Side-chain edits in a nanobody against a PepSY domain-containing protein

A tryptophan, set between a lysine and a methionine, is the most distinctive residue of this site on the target, a PepSY domain-containing protein. The site also takes in a helix, a short strand and a lysine-rich loop. Every structure and binding outcome here comes from computation, with nothing measured.

Target sequence: MKLTPLLLLIPLLSGAALADPQCTQADKSKWMSEADAQQQIKAMGYDIKKFKVTKTNCYEIYGWDKEKRKVEIYFDPTDLKKVKEEIDE

Starting nanobody: QVQLQESGGGLVQAGGSLRLSCAASGFTIGDYLSGWYRQAPGKEREFVAWILVGGITRYADSVKGRFTISRDNAKNTVYLQMNSLKPEDTAVYYCARKDLMQVDSEIYWGQGTQVTVSS

In silico complex, binder last:
């Protein structure tokens, strides 16, 4: 494991475990449009309750999957790779 | 058991056309993001075109307007129609699939088919 010579003291916040994942560093010109992304997500079988763009460059949905389970999913906006998924039930 | 079999590559004159086929077996191609990447000698593998589960298509800027991706679900096959070919299109073309339902899914690659465009 490579140790960095620079130690950044990052304060531990009580919400650190809830931080949004980082999805992409790509320029927004490389992103799938929000409309196309939502169409593809629906075609995958999700029912979208809420769609948002995170400050960490993700497309995030709240909604339901095919099994009617509540889901929160973070997608990389360049290729719709799931970066993080939480499923209730 | 899962296989992607590319065909249709070959030698063609600049300005010509080729149609690549990717026959899928062991899974239903229409349930996945599928498409084409290419790799020229000494270069990294690069995105060419995708067709999404819902049928939306996406292209790299370098091929937009010249290449067309399509899918025939009855034949479990994805195609790449390549028109107005240029020497810069010379590469090994790989069929690819990605399971968008899995977190951090990896691309499954075919074996590749050589496309050579002569000037």

Numbering runs sequentially along each chain, without an antibody scheme. Each candidate is built on the running best and compared with it.

The first candidate is G54N in CDR2. Gly54 has no contacts to report, because the starting design cannot be placed reliably on the target. Predicted binding is weaker, and the start remains the running best. The placement is still uncertain, so contacts cannot explain the drop.

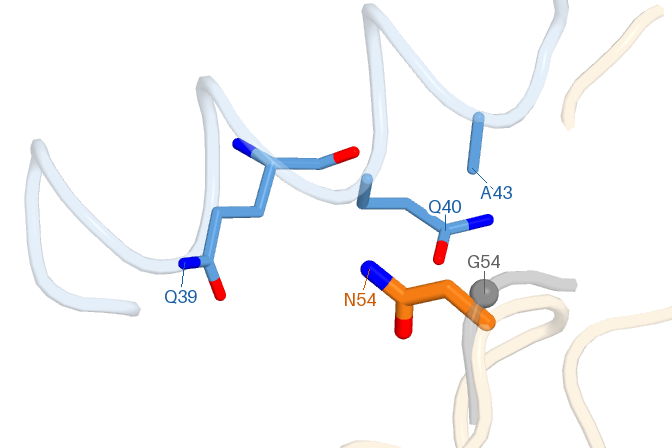
G54N beside target Gln39, Gln40 and Ala43, with the old side chain gray, the new one orange and target residues blue. Each close-up shows one of several predicted models, with close polar atoms joined by dashes; only those that persist from model to model count as bonds in the text.

G54A changes the same glycine. This candidate comes out far ahead in the prediction and becomes the running best. The nanobody now has a defined position, with Ala54 against Gln39 and Gln40 of the target's helix and a backbone hydrogen bond to Gln40. A methyl group may steady the loop and fit where the larger, polar asparagine does not.

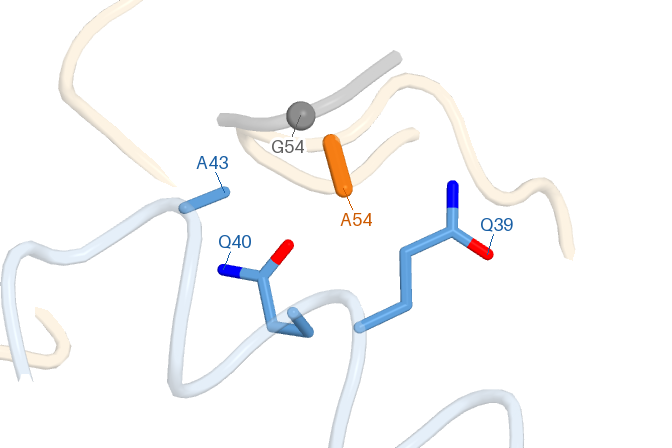
G54A with target Gln39, Gln40 and Ala43.

L52F replaces a CDR2 leucine that touches target Met32 and Gln40. Predicted binding is much stronger, and the edit is kept. Phe52 retains those contacts and reaches target Asp79, so its broad ring probably fills the space between helix and loop better.

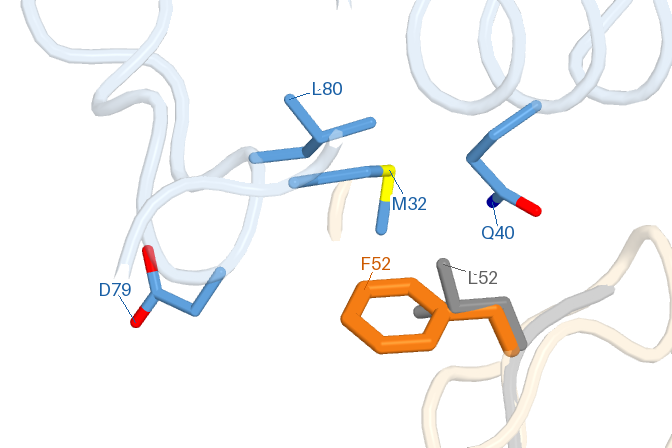
L52F among target Met32, Gln40, Asp79 and Leu80.

F52V/S105I changes that phenylalanine along with CDR3 Ser105, which only grazes target Lys81. The pair falls far behind in the prediction and is dropped. No dependable binding geometry remains. Losing the ring is a plausible cause, but this candidate cannot separate the edits.

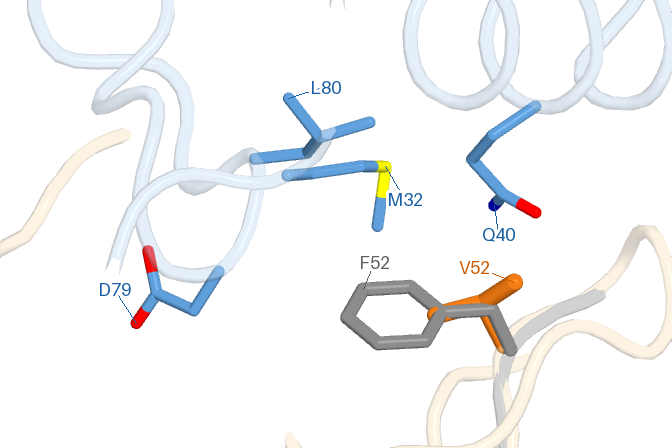
F52V laid onto the earlier design's pose, with target Met32, Gln40, Asp79 and Leu80.

K98R alters a CDR3 lysine that forms a salt bridge with target Asp79. Predicted binding is stronger, making this the running best. Arg98 keeps the bridge and lies against target Lys81, despite their like charges. CDR2 adjusts too: Phe52 gains target Leu80, Ile56 gains Gln40 and Arg58 gains Met32, while Val53 loses Ala43. The longer, flat-ended arginine may let the whole interface seat more closely.

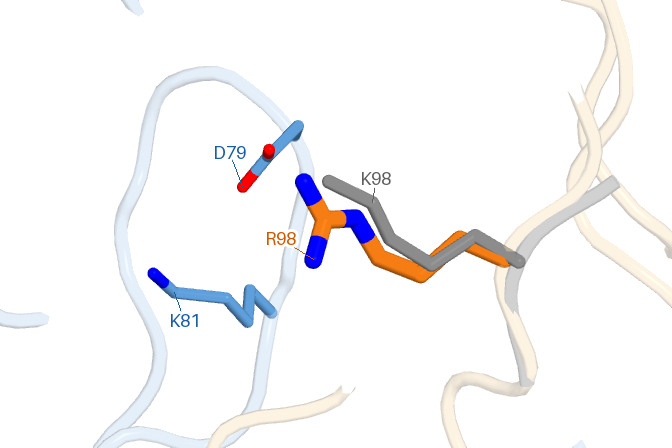
K98R next to target Asp79 and Lys81.

F52L puts leucine back where Phe52 now touches target Met32, Gln40, Asp79 and Leu80. It comes out behind in the prediction, so phenylalanine stays. Leu52 reaches only Met32 and Gln40, which supports the idea that spanning across to the target's loop matters.

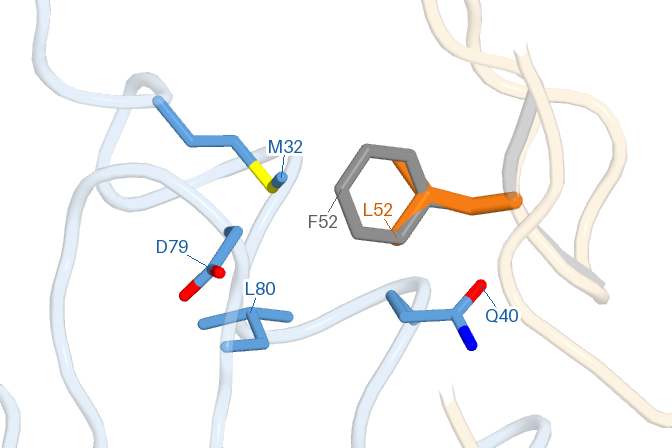
F52L with target Met32, Gln40, Asp79 and Leu80.

Q102E adds a negative charge in CDR3, where Gln102 just brushes target Lys82. Predicted binding is about the same, and the edit is not adopted. Glu102 makes equally marginal contact, probably too loose for the opposite charges to help.

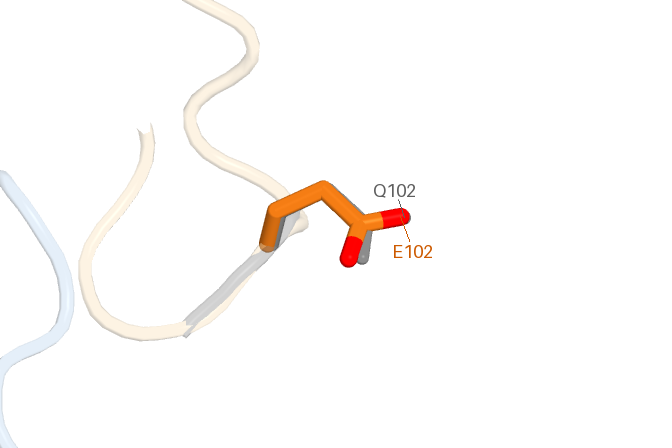
Q102E, with no target residue close enough to be drawn.

V53I/R58Y lies within CDR2. Val53 has a backbone hydrogen bond to target Gln40, while Arg58 touches target Met32 and hydrogen-bonds to the backbone of Lys30 and Thr78. The candidate comes out ahead in the prediction, and both edits carry forward. Ile53 keeps the backbone bond. Tyr58 rests on target Met32 and Asp36 and hydrogen-bonds to Asp36 and the Ser33 backbone. Binder Leu33 and Trp50 pick up target Asp79, while binder Ile56 loses Gln40. The rearranged packing may explain the gain, though neither edit can be credited alone.

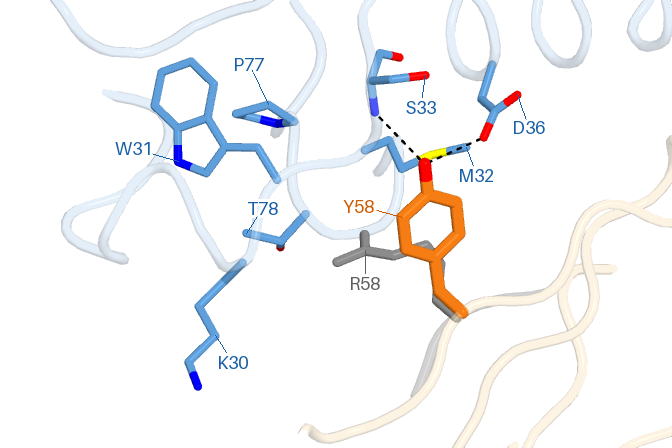
R58Y with target residues including Lys30, Met32, Ser33, Asp36 and Thr78.

F52H/V103H introduces two histidines. Phe52 sits against target Met32, Gln40, Asp79 and Leu80, and CDR3 Val103 against target Lys82 and Glu85. Predicted binding is far weaker, and neither edit is kept. The nanobody's position becomes too uncertain to read new contacts. Both spots may prefer a nonpolar side chain, though either edit could account for the loss.

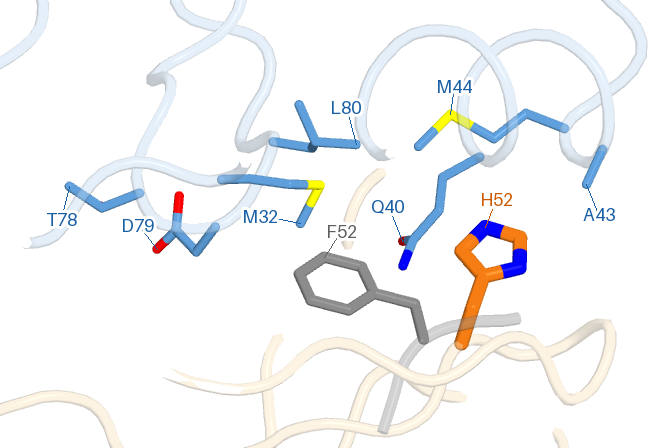
F52H with target residues including Met32, Gln40, Met44, Asp79 and Leu80.

I56V shortens a CDR2 isoleucine lying against target Asp36 and Gln39. Predicted binding is weaker, and Ile56 stays. Valine touches only Asp36, suggesting that isoleucine's extra carbon provides useful reach along the helix.

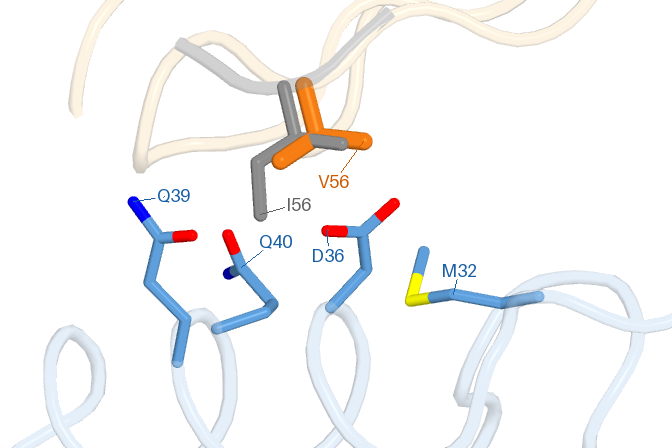
I56V beside target Met32, Asp36, Gln39 and Gln40.

D104N neutralizes a CDR3 aspartate that has a salt bridge to target Lys81 and a backbone-to-backbone hydrogen bond with Lys82. The prediction comes out roughly level, leaving the running best unchanged. Asn104 loses the bridge but keeps the backbone bond. The bridge seems to add little, as is common for charge pairs exposed to water.

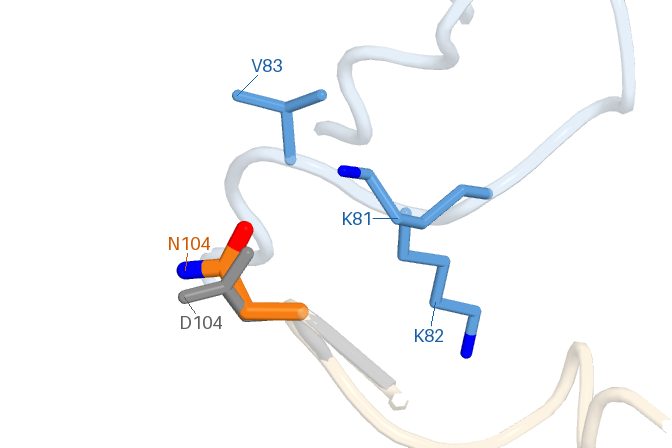
D104N with target Lys81, Lys82 and Val83.

L100Y/D104N combines that edit with a change to CDR3 Leu100, which nestles against target Met44 and Leu80. Predicted binding is much weaker, and the pair is discarded. Tyr100 holds Met44 but loses Leu80, and Asn104 again keeps only its backbone bond. Binder Trp50, Tyr58 and Val103 also lose packing against target Asp79, Asp36 and Glu85, respectively. Since D104N alone is about neutral, the tyrosine is the likely cause, perhaps being too bulky and polar for this hydrophobic patch.

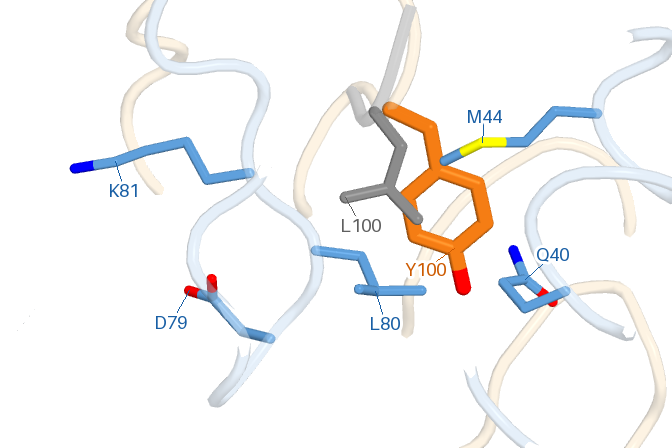
L100Y among target Gln40, Met44, Asp79, Leu80 and Lys81.

Y58K replaces the tyrosine that engages target Met32, Ser33 and Asp36. Predicted binding hardly changes, and Tyr58 is retained. Lys58 instead hydrogen-bonds to the backbone of target Lys30, and binder Leu33 loses target Asp79. The position appears to accept different ways of meeting the target, which cautions against attributing the V53I/R58Y gain to the ring.

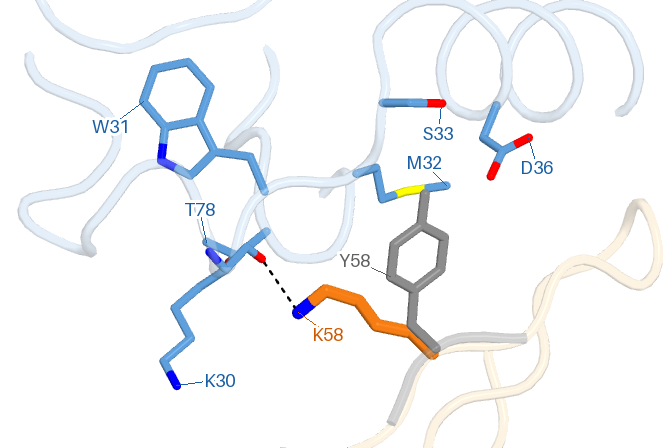
Y58K with target Lys30, Trp31, Met32, Ser33, Asp36 and Thr78.

L33P/F52M changes CDR1 Leu33, which touches target Asp79, and Phe52, which touches target Met32, Gln40, Asp79 and Leu80. This candidate lands far behind in the prediction and is set aside. It no longer has a reliable placement. Proline could distort the backbone and methionine lacks the ring's flat surface, but their shares are unknown.

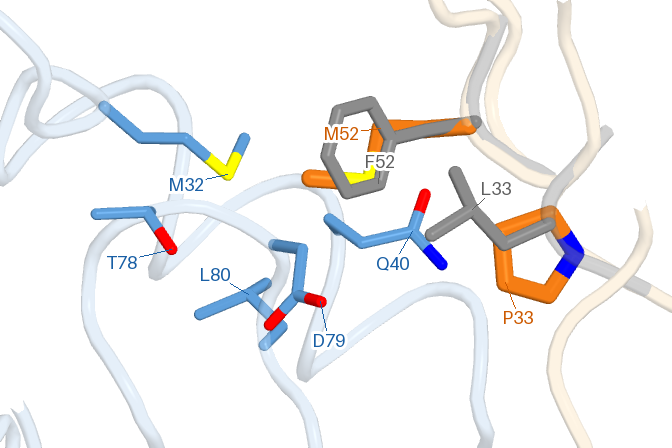
L33P/F52M laid onto the earlier design's pose, with target Met32, Gln40, Thr78, Asp79 and Leu80.

F52V, now on its own, swaps the same phenylalanine between the target's helix and loop. Predicted binding is weaker, and the running best stands. Val52 touches only target Gln40. Binder Ile53 gains packing on that glutamine, while binder Tyr58 loses its hydrogen bond to the target's Ser33 backbone. Valine is probably too short to span the gap. The drop is milder than with F52V/S105I, but the running best has changed since then, so the difference cannot be assigned to S105I.

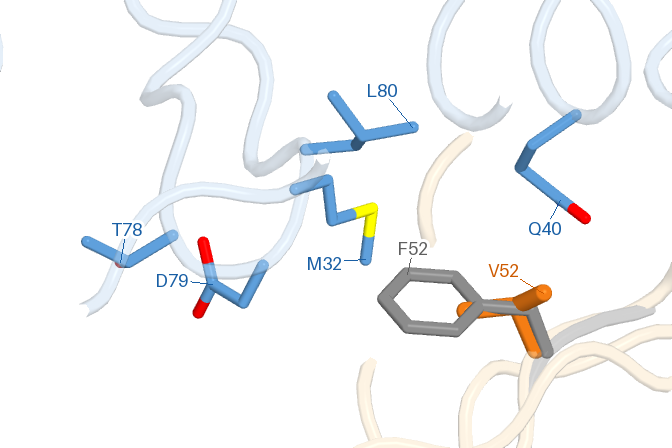
F52V with target Met32, Gln40, Thr78, Asp79 and Leu80.

M101A trims a CDR3 methionine that lies on target Met44 and Tyr46 and makes a backbone hydrogen bond to Lys82. The candidate comes out behind in the prediction, so Met101 remains. Ala101 keeps the hydrogen bond but neither packing contact, and binder Val103 loses target Glu85. The long side chain likely helps anchor CDR3 on this hydrophobic surface.

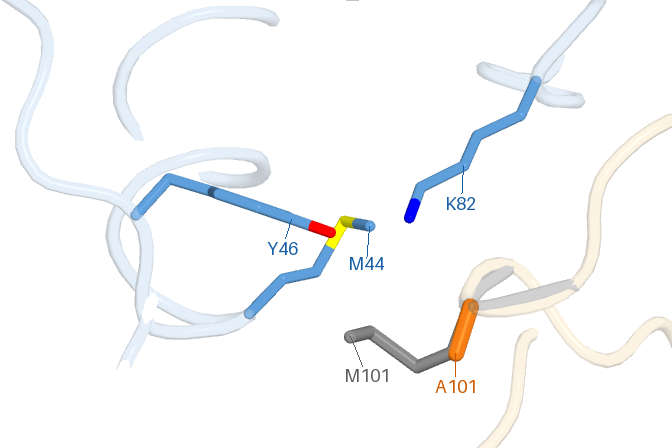
M101A beside target Met44, Tyr46 and Lys82.

The best design overall carries L52F/V53I/G54A/R58Y/K98R. Its predicted binding is far stronger than that of the start, and its interface is modelled with confidence.

Final nanobody: QVQLQESGGGLVQAGGSLRLSCAASGFTIGDYLSGWYRQAPGKEREFVAWIFIAGITYYADSVKGRFTISRDNAKNTVYLQMNSLKPEDTAVYYCARRDLMQVDSEIYWGQGTQVTVSS

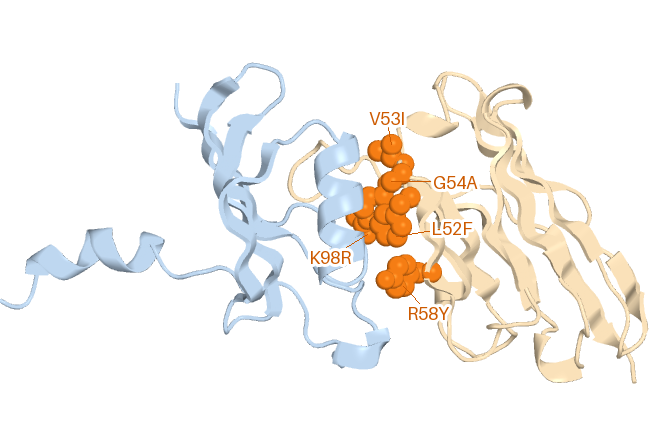
The whole final complex, with the target pale blue, the binder pale orange and the side chains that differ from the start as orange spheres.

Against this target, the predictions favor close packing from both CDR2 and CDR3. In CDR2, they favor phenylalanine at 52 to span target Met32, Gln40, Asp79 and Leu80, with a small alanine at 54 and isoleucine's reach at 56 against the helix. Ile53 and Tyr58 help as a pair, although lysine does about as well at 58. In CDR3, they favor arginine at 98 opposite target Asp79, plus hydrophobic Leu100 and Met101 over target Met44, Tyr46 and Leu80. Negative charge at binder positions 102 and 104 makes little predicted difference. The predictions argue against smaller aliphatic residues at 52, glycine or asparagine at 54, shorter side chains at 56 or 101, and probably tyrosine at 100.